# Designing a minibinder for 1,4-dihydroxy-2-naphthoyl-CoA hydrolase

The target, 1,4-dihydroxy-2-naphthoyl-CoA hydrolase from Ignavibacteriota: MFTIKRKINFFDCDPAGIIFYSRIFEFCHSAYEEMISSFQIKENYWKNYDYVVPIIHSESEYVKPIKYGDEITINVQVSQLRDSSFELTYTIKKEKVLCSHAKTVHVFVDKKSWKKKEMYKDLKDGLKKHVI

The starting binder, 86 residues long: GKGEVVRVEFMKFNYDGKIITLTVVVRRLGGNRYSARIVARKRDDDDDDDDDSDVVVVKKVQFLADDLDKEALKQSHKVLKKAIKQ

Computed backbone of the complex, before any changes:
């Protein structure tokens, strides 16, 4: 399980002090980026000439509001790991209370052929550390 | 429509006693050109029948994207903001 903590600041929120729901999407993606960074993949995972790793499916539910000054914990787990794809699950909690959850499906795609291909070992090994 | 479906998103959130859902279908038109159809529906959260949901926003857009994930998020955010106001 990969975990980050964030404090909700003024610019994350609307005038009533409630987080913009788009910021929740961005927090999940930022957690995914930080998890990938922890794998120390030699290529620039986000920008290279060999592959892309697009999200082809996502589901999310935003159950409880998050407010200015809250500290949230974002947990990322790998719920499915396949040869050419993986599924991430996200939970966002304030203390022990679930506020939001999401699921994303990612596919490893060759840039030249635009067809899926097997993930490289460094990516697979990193993801294995966070498998449910 | 035609272009291959490359991304499907489903989002559900509670806001002020309402349930808002977004359904996003993204098609690749070729190269880095995409189209998206985004539909937002709204209902009261004490109503467990999704058939009572009202369509409050329909957005159809074509765009160029080098990072589809970030651009799709940006488009969905615009629709969500509009749906909250409806």
């Amino acid at each position: 399980m990969f975990t980050i903590k964030r404090k909700i600041n003024f610019f994350d929120c609307d005038p009533a002090g409630i987080i913009f729901y788009s910021r929740i999407f961005e927090f999940c993606h930022s957690a995914y980026e930080e998890m990938i960074s922890s794998f120390q993949i030699k290529e620039n995972y986000w920008k290279n000439y060999d592959y892309v790793v697009p999200i082809i499916h996502s589901e999310s539910e935003y159950v409880k509001p998050i407010k200015y000054g809250d500290e949230i914990t974002i947990n990322v787990q790998v719920s499915q790991l396949r040869d050419s794809s993986f599924e991430l699950t996200y939970t966002i909690k304030k203390e022990k209370v679930l506020c939001s959850h999401a699921k994303t499906v990612h596919v490893f795609v060759d840039k030249k052929s635009w067809k899926k291909k097997e993930m490289y070992k460094d990516l697979k090994d990193g993801l294995k550390k966070h498998v449910i | 429509g035609k272009g291959e479906v490359v991304r499907v998103e489903f989002m559900k959130f509670n806001y002020d006693g309402k349930i808002i859902t977004l359904t996003v279908v993204v098609r690749r038109l070729g190269g880095n050109r995409y189209s998206a159809r985004i539909v937002a529906r709204k209902r009261d959260d004490d109503d467990d029948d999704d058939d009572d949901s009202d369509v409050v926003v329909v957005k159809k857009v074509q765009f160029l994207a080098d990072d589809l994930d970030k651009e799709a998020l940006k488009q969905s955010h615009k629709v969500l903001k509009k749906a909250i106001k409806q």

The site combines a target strand, I56 to Y62, with a helix carrying Y21, S22, F25 and E26. Loop residues such as D14, F20, I55, V63 and W114 border it. The binder's first strand pairs with the target strand through backbone hydrogen bonds, while its helix rests against the target helix.

All structures and outcomes here are computed, and none has been measured. Every change is in the binder, and each mutant is built on and compared with the current lead, the best design so far.

## The helix and the paired strand

What does H77->D do?

Prediction: It outperforms the starting design in silico and becomes the current lead. The helix histidine both hydrogen-bonds to and presses against target S22. Aspartate keeps only the packing, while binder K81 gains contact with target F20. The smaller side chain may let the helix settle better.

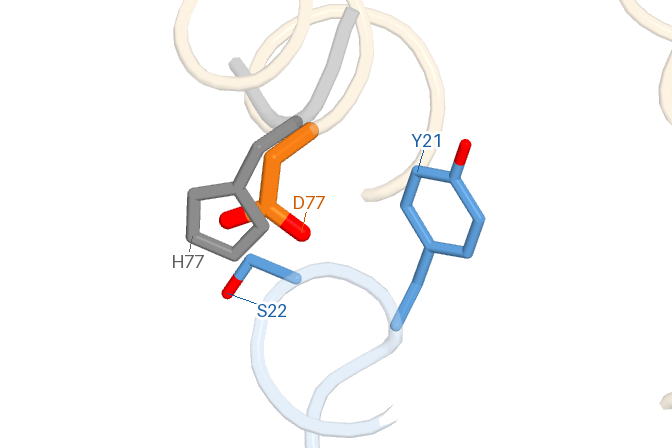
H77->D beside target Y21 and S22, with the old side chain gray, the new one orange and target residues blue. Only one of the repeated predictions is pictured each time, with dashes for its possible hydrogen bonds; a bond that most other predictions lack is treated as absent in the text.

How does M11->L/K12->H/L73->K fare?

Prediction: It underperforms badly in silico, and the model finds no convincing way to place it. In the lead, binder M11 touches target Y21, binder K12 forms a salt bridge with target E61, and binder L73 lies against target S22 and F25. A charge beside that phenylalanine may be costly, but any of the changes could be responsible.

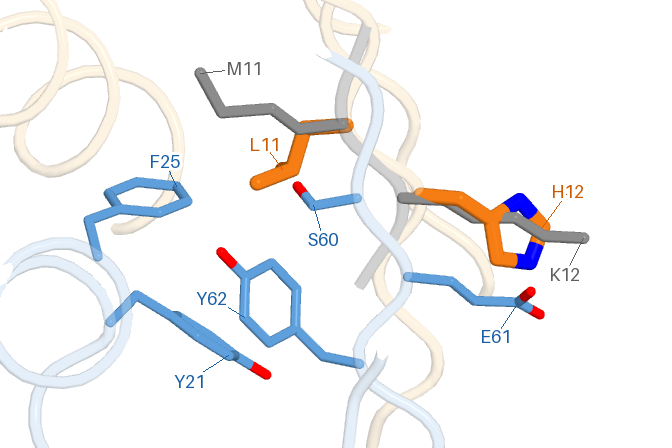
K12->H and M11->L with target Y21, F25, S60, E61 and Y62.

What about N14->H/L73->M/K81->M?

Prediction: Predicted affinity increases, making this the current lead. Histidine keeps the asparagine's contacts with target Y62 and V63, and adds packing and a hydrogen bond with target E61. On the binder helix, flexible M73 extends its reach to target E26, while M81 lets go of target F20. The credit cannot be divided among them.

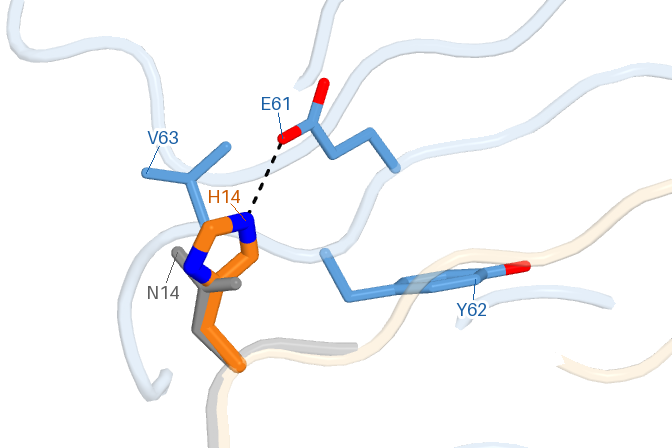
N14->H with target E61, Y62 and V63.

## Side chains along the first strand

What follows from V6->L/F10->T/L80->V?

Prediction: Predicted affinity decreases sharply. Binder position 6 only grazes the target either way. Threonine preserves the strand pairing but gives up the phenylalanine's contact with target H57 and E59, and the shorter valine on the helix no longer reaches target Y21. The cost of each loss is unresolved.

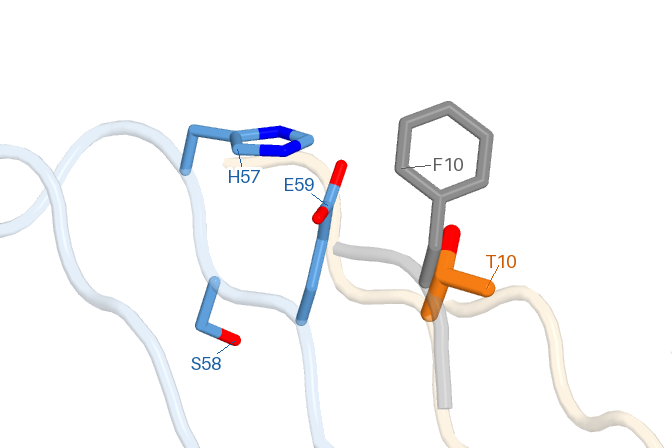
F10->T with target H57, S58 and E59.

How does E9->Y turn out?

Prediction: This mutant falls far behind the lead in silico. The glutamate merely brushes target S58, whereas tyrosine presses against both S58 and F25. Meanwhile, binder R28 loses target W114 and binder D69 loses target I55. The bulky ring may gain its contacts by pushing the binder out of position.

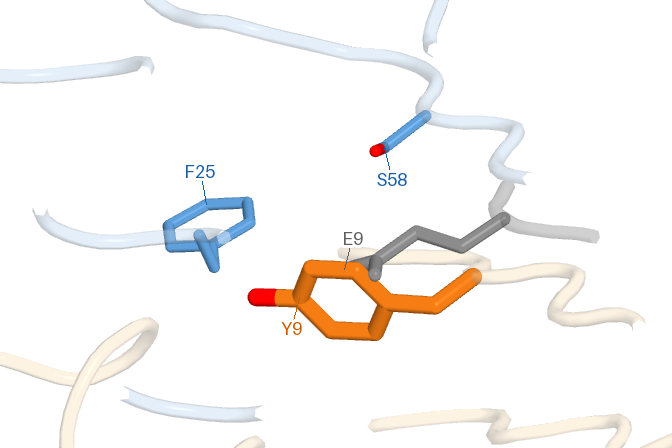
E9->Y with target F25 and S58.

What happens with F13->M/H14->N?

Prediction: The pair underperforms in silico. Binder F13 touches both target Y21 and Y62, but methionine holds only Y62. Asparagine retains the backbone pairing while losing the histidine's contacts with target E61 and V63. Either change could loosen this end of the strand.

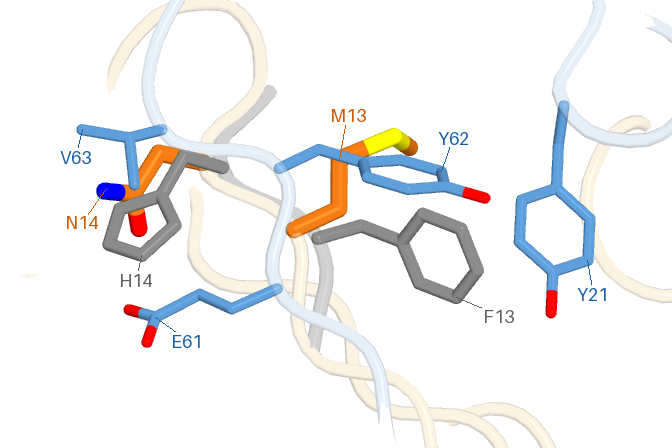
F13->M and H14->N with target Y21, E61, Y62 and V63.

And E4->K/F10->K?

Prediction: Predicted affinity increases, and this becomes the current lead. Binder position 4 has no lasting target contact before or after. Lysine at 10 keeps the backbone bonds to target S58 and S60 but drops the packing on H57 and E59, which therefore looks dispensable. Binder M73 and D77 now meet target Y21, with D77 leaving S22, and binder M81 reaches target F20. That shift of the helix may explain the gain.

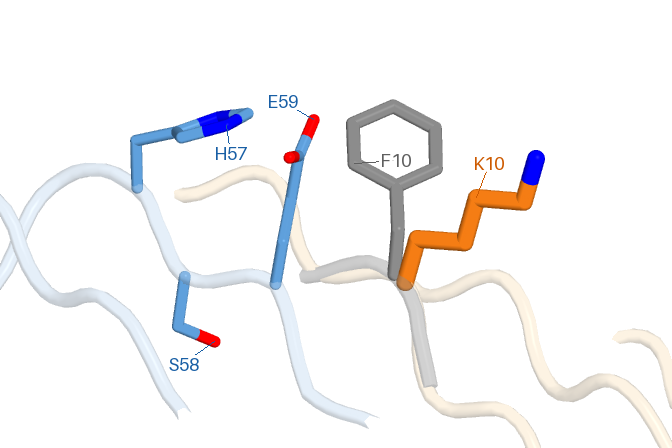
F10->K with target H57, S58 and E59.

## The flanks of the site

Where does V24->I/R28->Q/Q62->K land?

Prediction: It underperforms by a wide margin in silico. Binder positions 24 and 62 stay clear of the target, though they could affect the fold. On the second strand, arginine lies against target W114, and the shorter glutamine does not. Binder M81 also slips off target F20.

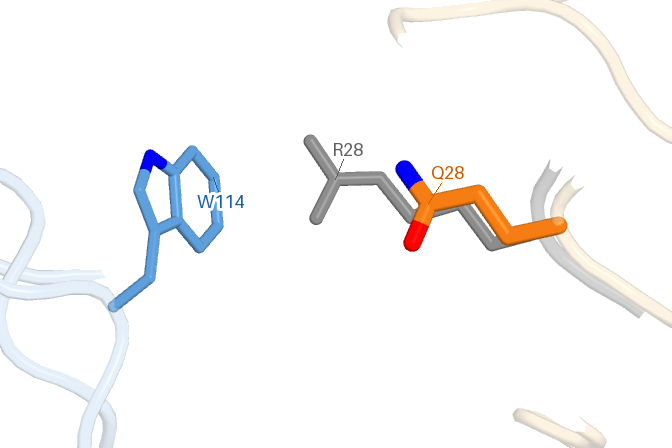
R28->Q with target W114.

What does Y15->R/S53->A/M81->K bring?

Prediction: It outperforms the lead in silico and takes its place. Where tyrosine had no steady partner, arginine forms a salt bridge with target D14. Binder A53 sits in a loop off the interface, and the restored K81 touches target F20 as methionine did. Binder R7 and E9 also gain hydrogen bonds to target I55 and S58. The new charge pair is a plausible contributor, though it is not tested alone.

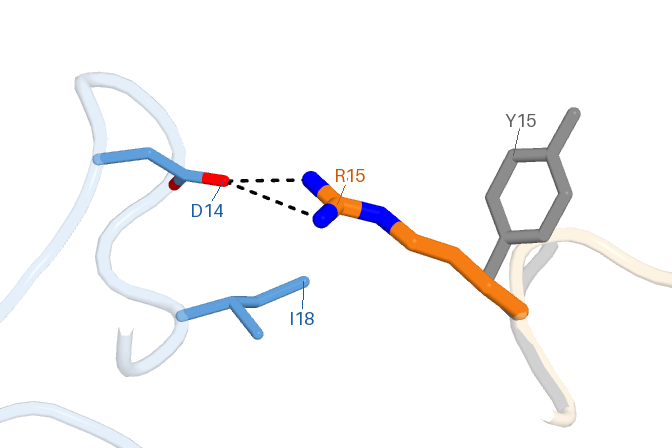
Y15->R with target D14 and I18.

What is the effect of V8->A?

Prediction: Predicted affinity holds about level, so the lead stays. Alanine makes the same backbone hydrogen bonds to target I56, H57 and S58 as valine. This position seems to work through its main chain.

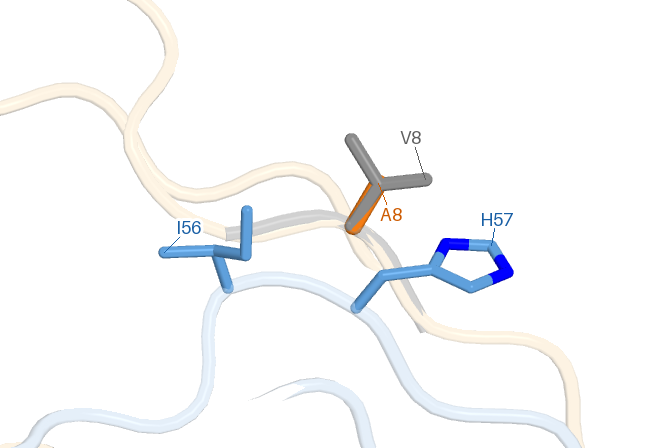
V8->A with target I56 and H57.

How about R28->H?

Prediction: Predicted affinity decreases. Like glutamine, histidine fails to hold target W114, and binder E9 loses its bond to target S58. With only one change made, this suggests that the arginine's reach to the tryptophan is useful.

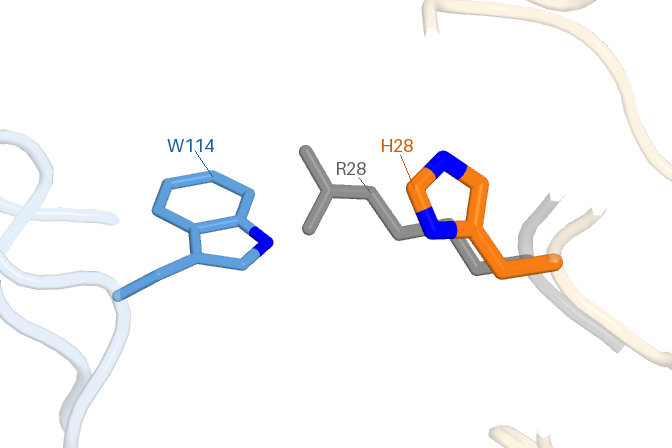
R28->H with target W114.

## The helix face and the strand beside it

What comes of H14->N/M73->L/D77->N?

Prediction: The mutant underperforms heavily in silico. Binder position 14 again loses target E61 and V63. On the helix, leucine keeps target S22 and F25 but leaves Y21, and N77 moves from target Y21 to S22. Both the strand end and the helix appear less well anchored.

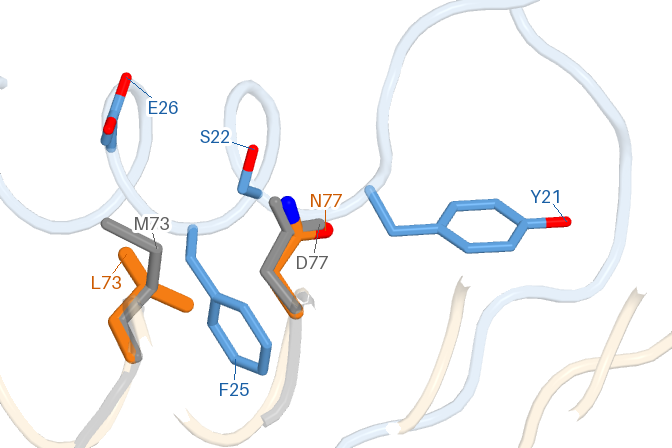
M73->L and D77->N with target Y21, S22, F25 and E26.

What does the charge reversal K10->E do?

Prediction: It roughly ties in silico, and the lead is kept. Both residues bond to target S58 and S60 through the backbone alone, which would explain why the charge matters so little.

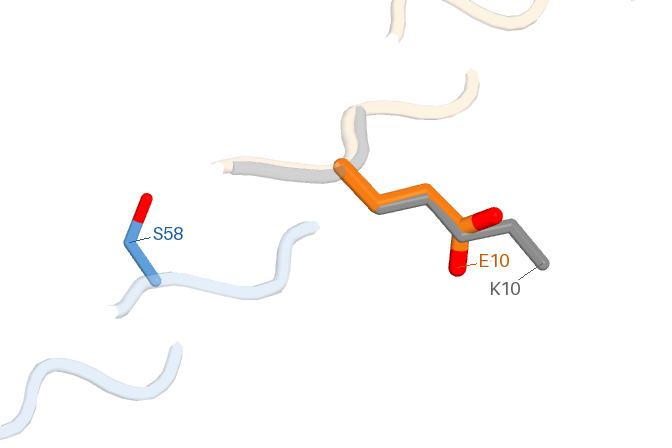
K10->E with target S58.

How does L80->D compare?

Prediction: Predicted affinity decreases steeply. Leucine rests on target Y21, whereas aspartate hydrogen-bonds to the backbone of target S22. Binder M11 and M73 lose that tyrosine too. A polar bond seems a poor trade for hydrophobic cover of the ring, consistent with the earlier valine mutant, which also lost this contact.

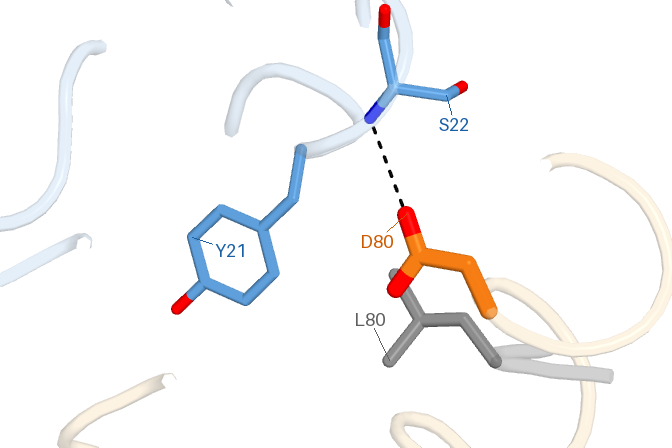
L80->D with target Y21 and S22.

What about K10->Y/R28->M?

Prediction: Modelled affinity is essentially unchanged, and the lead remains. Tyrosine restores packing on target H57 and E59 with no net gain for the pair. Methionine, unlike glutamine or histidine, stays against target W114. Unless the changes offset each other, a long, flexible side chain seems to matter more at binder position 28 than a positive charge.

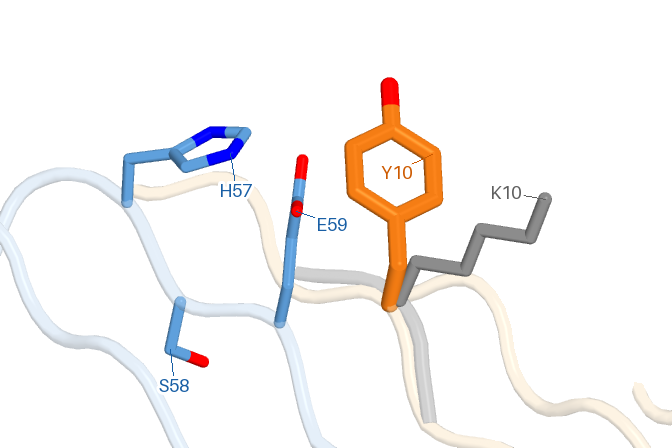
K10->Y with target H57, S58 and E59.

How does M11->R/F13->M perform?

Prediction: It underperforms severely in silico. Arginine touches target Y62 instead of Y21, and binder M73 and D77 also come away from Y21. Binder M13 still contacts both target tyrosines, though without a ring of its own. Adding charge and removing an aromatic may each disturb this cluster.

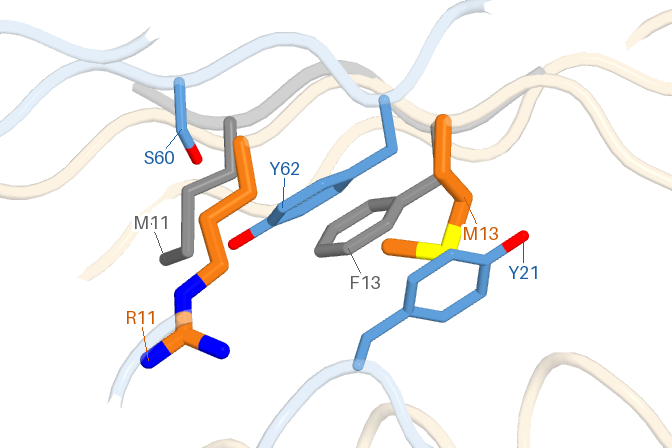
M11->R and F13->M with target Y21, S60 and Y62.

What results from E9->D/G17->D?

Prediction: Predicted affinity barely moves, so the lead is retained. Binder D9 keeps the hydrogen bond to target S58 and adds one to its backbone, while loop position 17 stays off the target. A short acid apparently fits where tyrosine does not.

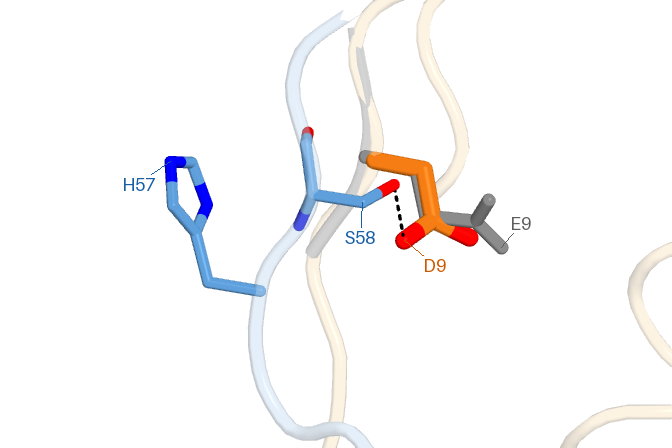
E9->D with target H57 and S58.

Where does H14->I/M73->T leave things?

Prediction: A large decrease in predicted affinity follows. Isoleucine keeps target Y62 and V63 but cannot hydrogen-bond through its side chain, and loses E61. Threonine touches the same target residues as methionine, yet binder L80 leaves target Y21 and binder D69 swaps target I55 for F25. The smaller residue may reseat the helix.

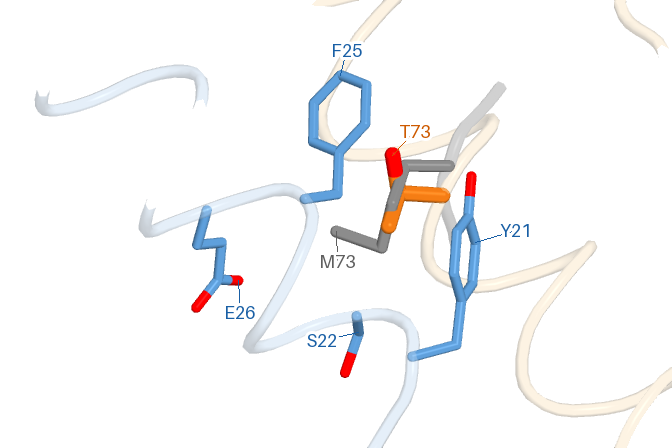
M73->T with target Y21, S22, F25 and E26.

What happens with F13->T/H14->N?

Prediction: This pair trails the lead by a long way in silico. Threonine still touches target Y21 and Y62 but offers much less hydrophobic surface. Asparagine only skims target Y62, losing the backbone pairing along with E61 and V63. Binder M73 and D77 also leave target Y21, suggesting that the disturbance spreads to the helix.

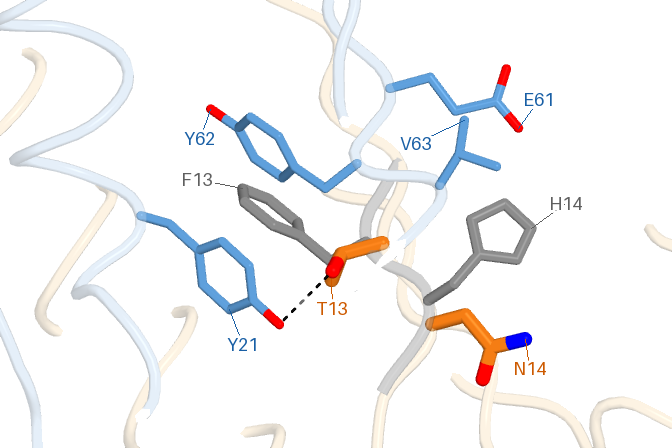
F13->T and H14->N with target Y21, E61, Y62 and V63.

## What this target wants from a binder

The best design overall is the lead established by Y15->R/S53->A/M81->K: GKGKVVRVEKMKFHRDGKIITLTVVVRRLGGNRYSARIVARKRDDDDDDDDDADVVVVKKVQFLADDLDKEAMKQSDKVLKKAIKQ

It carries E4->K/F10->K/N14->H/Y15->R/S53->A/L73->M/H77->D, far outperforms the starting design in silico, and has a confidently modelled interface.

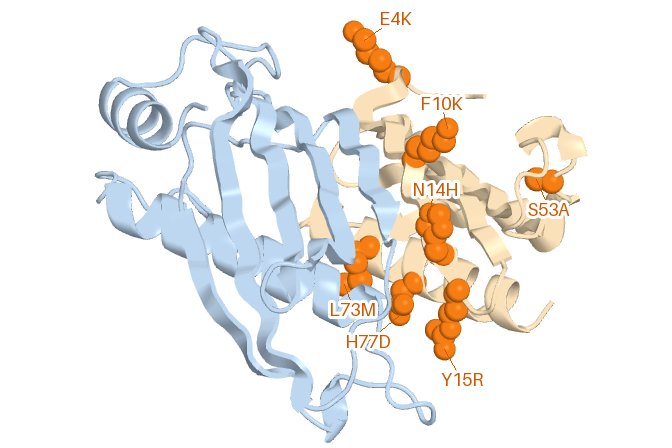
The final complex, with the target pale blue, the binder pale orange and side chains that differ from the start as orange spheres.

The predictions favor a strand that pairs with target I56 to Y62 through binder positions 8, 10, 12 and 14. Position 8 accepts valine or alanine, and 10 accepts either charge or an aromatic. Position 9 suits an acid that can bond to target S58.

They also favor hydrophobic side chains around target Y21, supplied by binder M11, F13, M73 and L80, with aspartate preferred to histidine at 77. At the edges, the best design uses binder H14 for target E61 and V63, binder R15 for target D14, and a long side chain at 28 for target W114. The support for 11, 13, 14, 15 and 73 comes only from combined changes.

The clearest things to avoid, according to the predictions, are a bulky ring at binder position 9, an acid at 80 and a residue at 28 that cannot reach the tryptophan. Charges at 11 or 73 and replacements for binder F13 or H14 also look risky.